Mutating a minibinder against an HTH hxlR-type protein

The target is an HTH hxlR-type domain-containing protein from Alphaproteobacteria.

Target sequence: MEVSPALTDPTNPMHADCPGRDVFKLITGRWTLLILWSLKSGTLRFFQIRDQVEGVSERVLSSALKDLCRHGLISRHVEPSVPPKVSYSLTPCGAGLLDVMGQITGWIASELDTIEAAKRRYDES

Starting binder: GREELARRIRRNPQARVYAVLFALGLEYLRREYRAVLRRLEAVRAGEPSAEAAAEAERLERRLREIERNYRKLASFSVSFLEDFLDEAEQ

All structures and effects on binding described here are computed predictions, not measurements.

In the binder's second helix, Leu24 packs against target Trp37 and Leu98, and Tyr28 against target Gly102 and Gln103. How do L24V and Y28Q together affect recognition of the target?

Result: Predicted recognition suffers, and the starting design remains the incumbent, the best so far. The variant has no reliable pose. Both mutations remove hydrophobic surface, a plausible cost, but their effects cannot be separated.

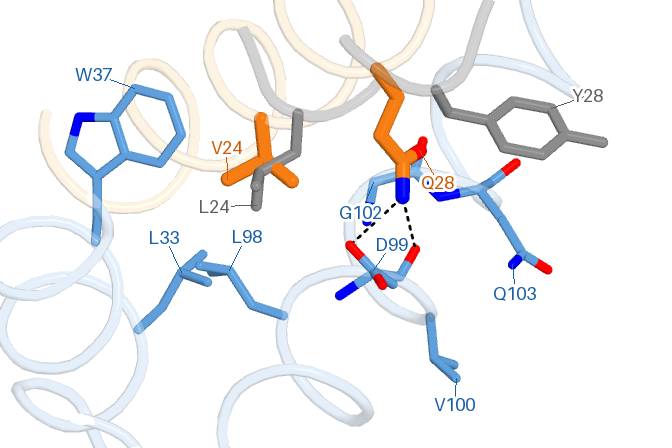
L24V and Y28Q near target Trp37, Leu98, Gly102 and Gln103, with old side chains gray, new ones orange and target residues blue. Each close-up shows one of several predicted models, with close polar atoms joined by dashes; only those that persist from model to model count as bonds in the text.

Asn69, in the binder's third helix, rests on target Ser110. Does N69T enhance binding?

Result: Yes, predicted binding improves, and this variant becomes the incumbent. Thr69 keeps Ser110 and adds target Ala109. Its methyl group probably suits the alanine, while its hydroxyl remains compatible with the serine.

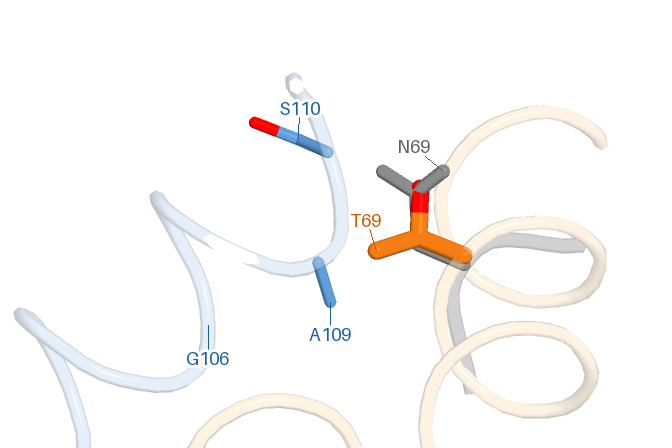
N69T beside target Gly106, Ala109 and Ser110.

Binder Leu21 packs on target Leu33 and Met101, with a backbone hydrogen bond to Thr105, while binder Thr69 meets Ala109 and Ser110. Is L21S with T69L a good or a bad idea for binding?

Result: A bad idea; predicted binding drops, and the pose becomes uncertain. Serine may leave a hydrophobic gap and leucine may crowd position 69, but either could be responsible.

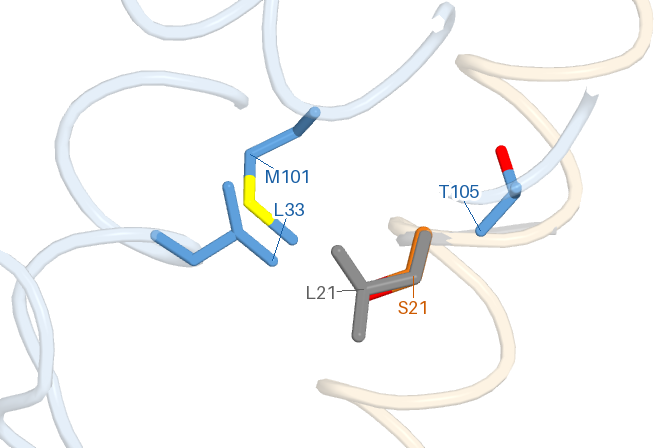
L21S with target Leu33, Met101 and Thr105.

With binder Thr69 still against target Ala109 and Ser110, does T69W make a tighter or a looser binder than the incumbent?

Result: Looser, by prediction. Trp69 touches the same residues, and binder Arg68 gains a salt bridge to target Asp113. The contacts do not explain the loss, though the large ring may sit awkwardly against such small side chains.

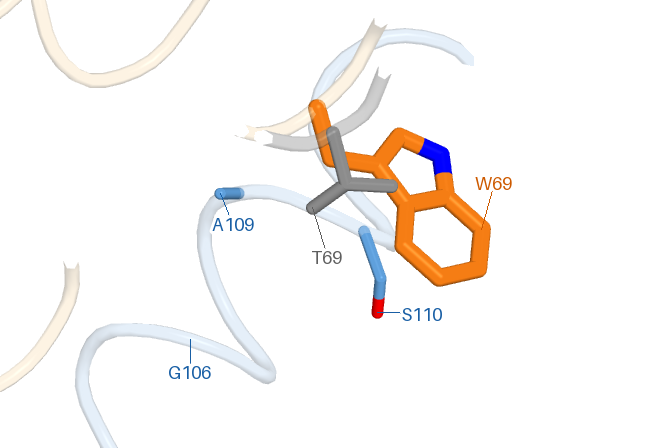
T69W beside target Gly106, Ala109 and Ser110.

Arg10, in the binder's first helix, forms a salt bridge with target loop residue Glu54 in the starting design but only grazes it in the incumbent. Does R10H give the target a stronger partner?

Result: No, an equivalent one is predicted, and Arg10 stays. His10 packs against Glu54 and hydrogen bonds to it, suggesting that this contact adds little.

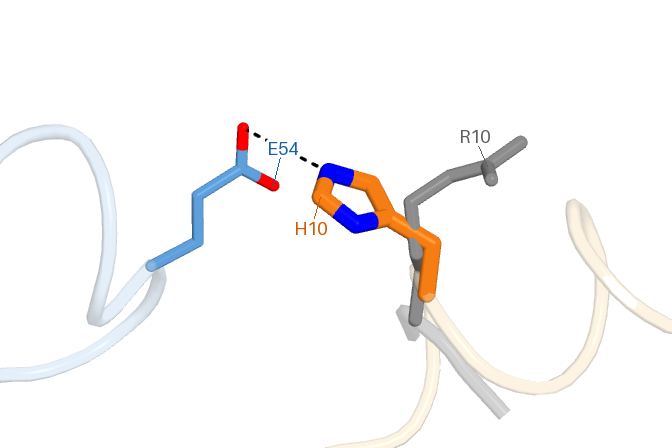
R10H and target Glu54.

Leu73, in the binder's third helix, lies against target Thr105 and Ala109. Is the binder weaker or stronger with L73I?

Result: Weaker in the prediction, although Ile73 keeps both partners. Shape may be the reason: isoleucine branches closer to the backbone than leucine and is less favorable in a helix.

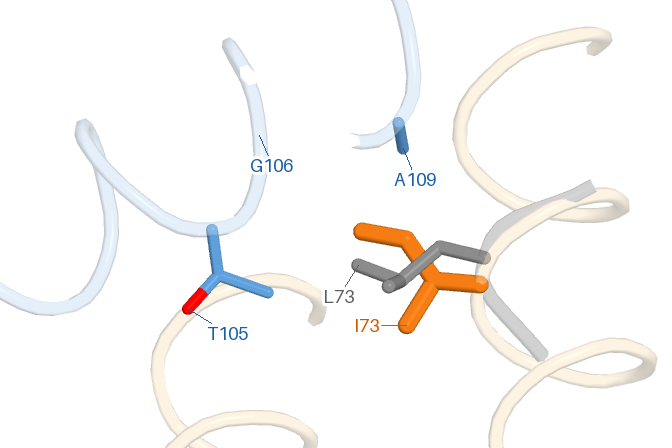
L73I with target Thr105, Gly106 and Ala109.

Binder Leu24 now sits among target Trp37, Lys40 and Leu98. What does L24R do to recognition?

Result: Predicted recognition suffers badly, with no dependable pose. Arginine probably brings a positive charge into a largely hydrophobic site, close to the like charge of Lys40.

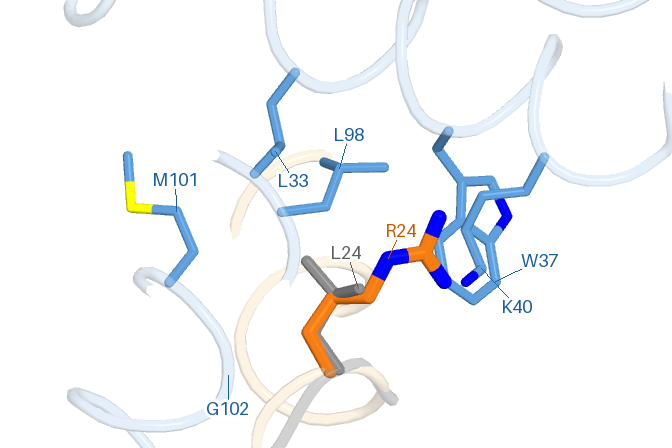
L24R laid onto the incumbent's pose, among target Trp37, Lys40, Leu98 and Met101.

Binder Glu27 forms a salt bridge with target Lys40, and binder Tyr28 covers Gly102 and Gln103. Does E27K with Y28P enhance binding?

Result: No, predicted binding falls sharply, and the complex cannot be placed with confidence. Lysine would repel Lys40, while proline removes the aromatic ring and tends to break helices. Either could be enough.

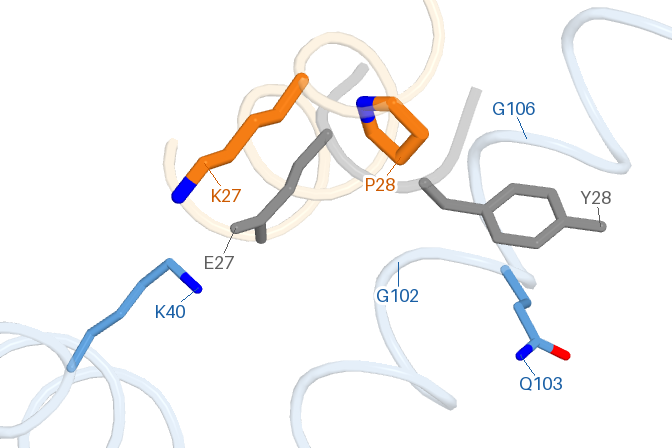
E27K and Y28P near target Lys40, Gly102 and Gln103.

Phe22, in the binder's second helix, brushes target Thr105, and Lys72, in its third, forms a salt bridge with target Asp113. Is F22H with K72N a good or a bad idea?

Result: Neither, really. Predicted binding holds steady, and the incumbent is kept. His22 still only brushes Thr105, and Asn72 makes no lasting target contact. The salt bridge seems dispensable here, unless His22 offsets its loss.

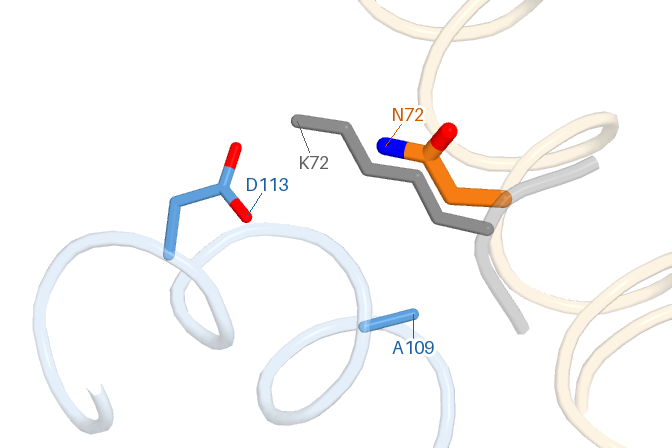
K72N with target Ala109 and Asp113.

Leu29, in the binder's second helix, has no consistent contact with the target. Is the L29N variant a tighter or a looser binder?

Result: It is predicted to be looser, and its pose is unreliable. No lost contact explains this. Asparagine, polar and poor at forming helices, may unsettle the binder's own fold.

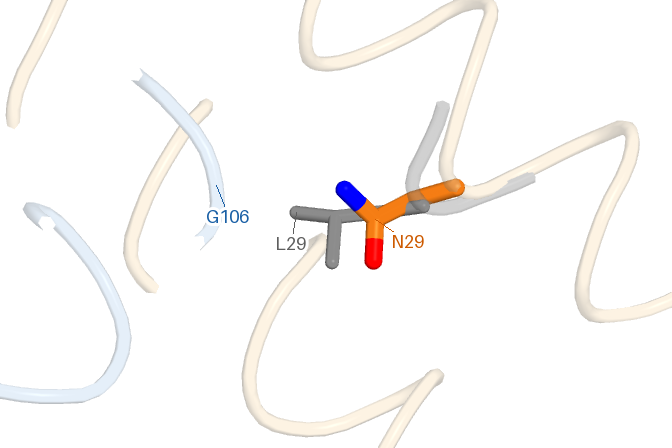
L29N near target Gly106.

Binder Thr69 packs against target Ala109 and Ser110. Does T69R give the target a stronger partner?

Result: No, a much weaker one is predicted, with no well-defined pose. Like tryptophan, arginine is probably too large for a spot that suits threonine.

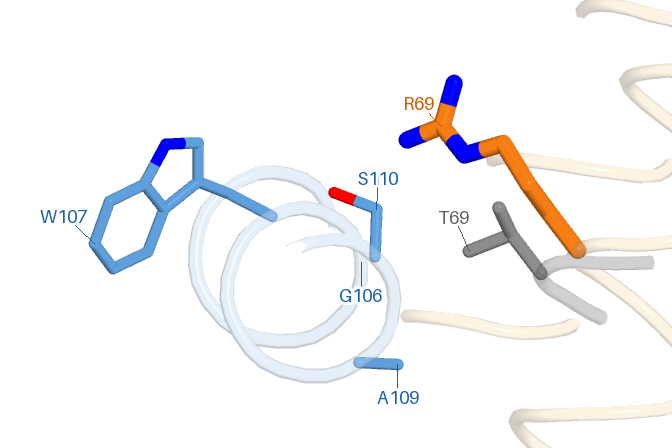
T69R among target Gly106, Trp107, Ala109 and Ser110.

Gly25, in the binder's second helix, lightly touches target Gly102, Thr105 and Gly106. Is the binder weaker or stronger with G25S?

Result: Far weaker by prediction, and no reliable pose emerges. Glycines facing each other let helices approach closely, so even serine's small side chain may wedge them apart.

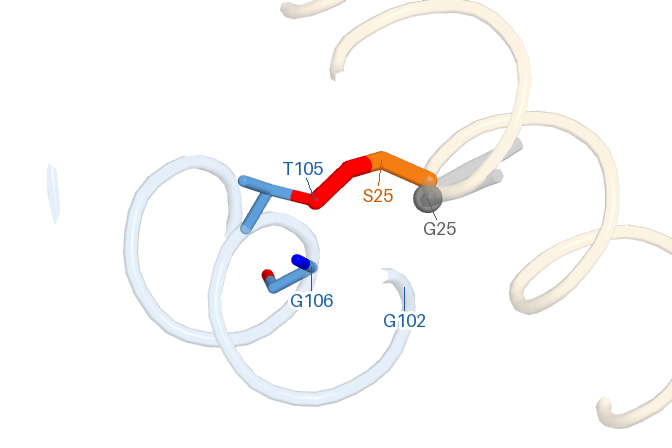
G25S facing target Gly102, Thr105 and Gly106.

Arg16, early in the binder's second helix, packs on target Leu34 and Glu54 and hydrogen bonds to the Glu54 backbone. Binder Leu24 meets Trp37, Lys40 and Leu98. How do R16I and L24Y affect recognition?

Result: Predicted recognition suffers greatly, leaving the pose in doubt. Neither mutation is isolated, but every substitution at 24 so far accompanies a loss, consistent with a site shaped for leucine.

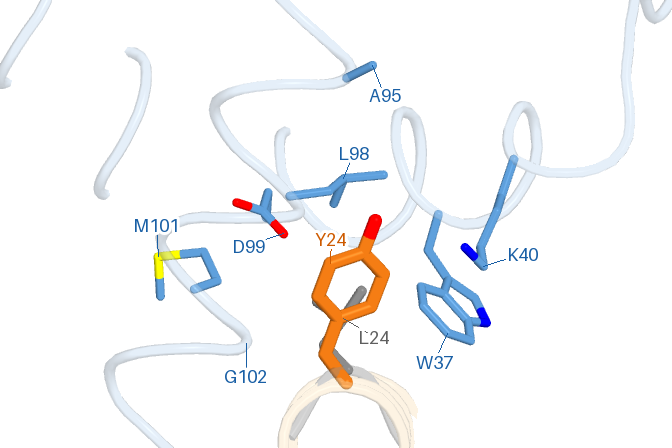
L24Y among target Trp37, Lys40, Leu98 and Met101.

Binder Arg16 contacts target Leu34 and Glu54, and its neighbor Val17 also packs on Leu34. Does R16M with V17T enhance binding?

Result: Yes, predicted binding improves, and both mutations enter the incumbent. Met16 keeps Leu34 but gives up Glu54, Thr17 just skims target Leu33 and Leu34, and binder Val20 gains contact with Leu34. Flexible, nonpolar methionine may suit this hydrophobic patch, though the credit belongs to the pair.

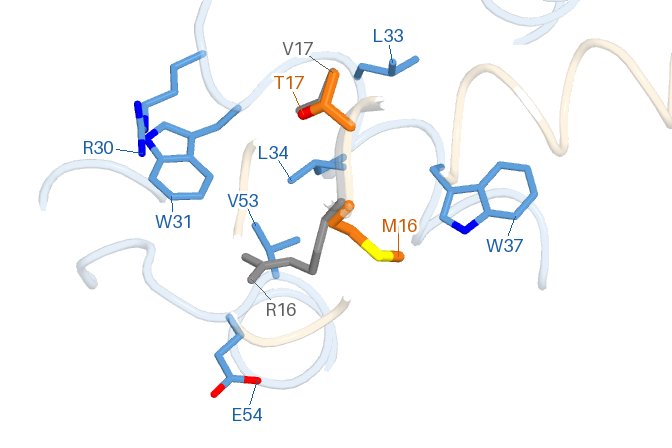
R16M and V17T near target Trp31, Leu33, Leu34 and Glu54.

Gln14, near the start of the binder's second helix, makes no persistent target contact. Is Q14E a good or a bad idea?

Result: A good idea; predicted affinity rises, and Glu14 is carried forward. It makes no persistent target contact either, so the contacts offer no explanation. A negative charge near a helix's amino end may stabilize the arginine-rich binder itself.

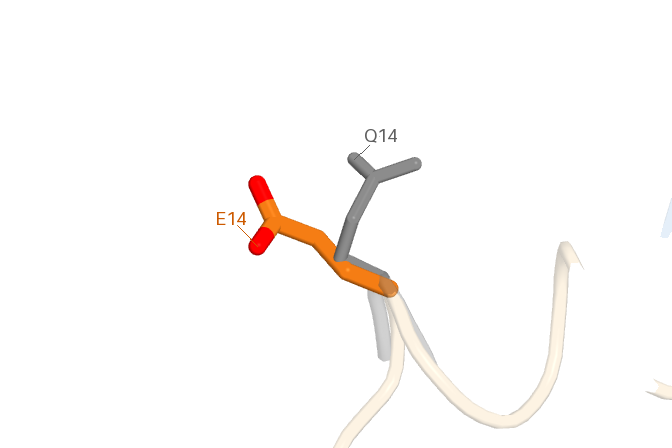
Q14E, with no target residue close enough to be drawn.

In the binder's third helix, Leu63 has no regular target contact, while Thr69 meets target Ala109 and Ser110. Does L63A with T69Y bind more tightly or more loosely?

Result: More loosely, the prediction says. Ala63 remains out of contact, and Tyr69 keeps Ser110 but loses Ala109, although binder Tyr28 and Leu29 now reach target Gly106. Bulk at 69 may again be costly, but L63A could also weaken the binder's internal packing.

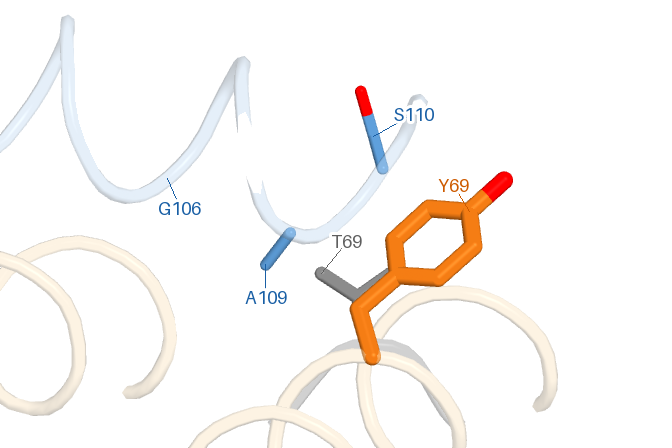
T69Y beside target Gly106, Ala109 and Ser110.

Binder Thr69 rests on target Ala109 and Ser110, and binder Leu73 on Thr105 and Ala109. Does T69I with L73V give the target a stronger partner?

Result: No, a weaker one is expected. Ile69 keeps both contacts, but Val73 scarcely reaches its partners, and binder Phe76 loses target Leu112. This fits a preference for leucine at 73, without clearing Ile69.

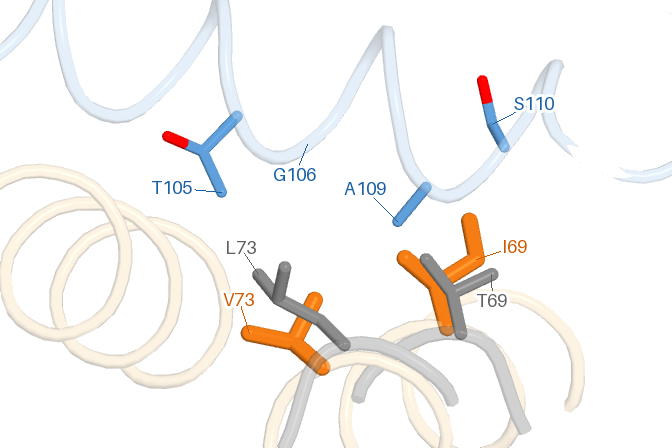
T69I and L73V with target Thr105, Gly106, Ala109 and Ser110.

Binder Lys72 now packs on target Leu112 as well as pairing with Asp113. Is the binder weaker or stronger with K72H?

Result: Weaker, as modelled, so Lys72 stays. His72 keeps Leu112 but loses the salt bridge. Since the earlier variant containing K72N lost that bridge without a penalty, histidine's shape or the changed background may also matter.

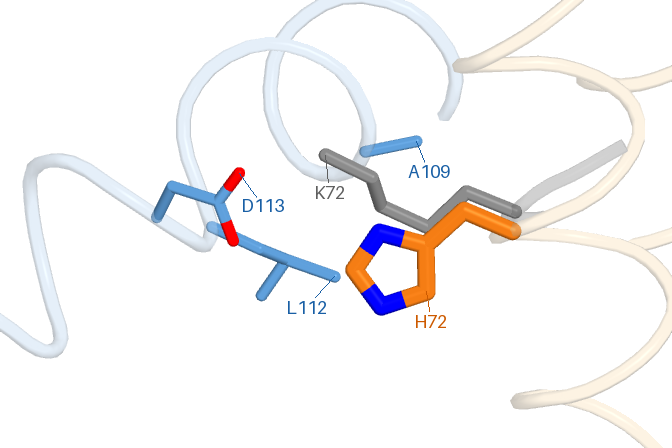
K72H with target Ala109, Leu112 and Asp113.

The best design carries Q14E, R16M, V17T and N69T. It is predicted to bind far better than the starting design, and its interface is modelled with confidence.

Final binder: GREELARRIRRNPEAMTYAVLFALGLEYLRREYRAVLRRLEAVRAGEPSAEAAAEAERLERRLREIERTYRKLASFSVSFLEDFLDEAEQ

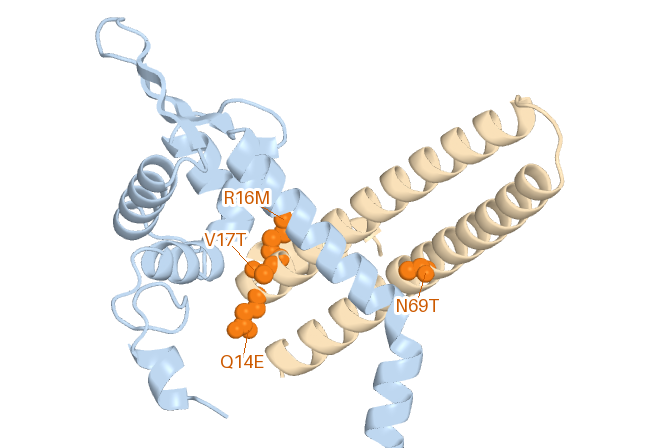
The final complex, with the target pale blue, the binder pale orange and side chains that differ from the start as orange spheres.

The predictions favor a hydrophobic face on the binder's second helix. Pro13 meets target Trp31, while Met16, Val20, Leu21, Ala23 and Leu24 cover target Leu33, Leu34, Trp37, Leu98 and Met101. Leucine is preferred at 24, glycine at 25 and an aromatic ring, apparently, at 28, over target Gly102 and Gln103. Binder Glu27 and Arg31 supply opposite charges to target Lys40 and Asp99, though neither is tested alone.

On the third helix, the predictions favor a small threonine at 69 against target Ala109 and Ser110, and leucine at 73, with Phe76 and Lys72 reaching target Leu112 and Asp113. Away from direct contact, they favor Glu14 and Leu29, while bonds to target Glu54 appear optional. They argue against positive charge at 24, even a small side chain at 25, bulk at 69 and branching near the backbone at 73.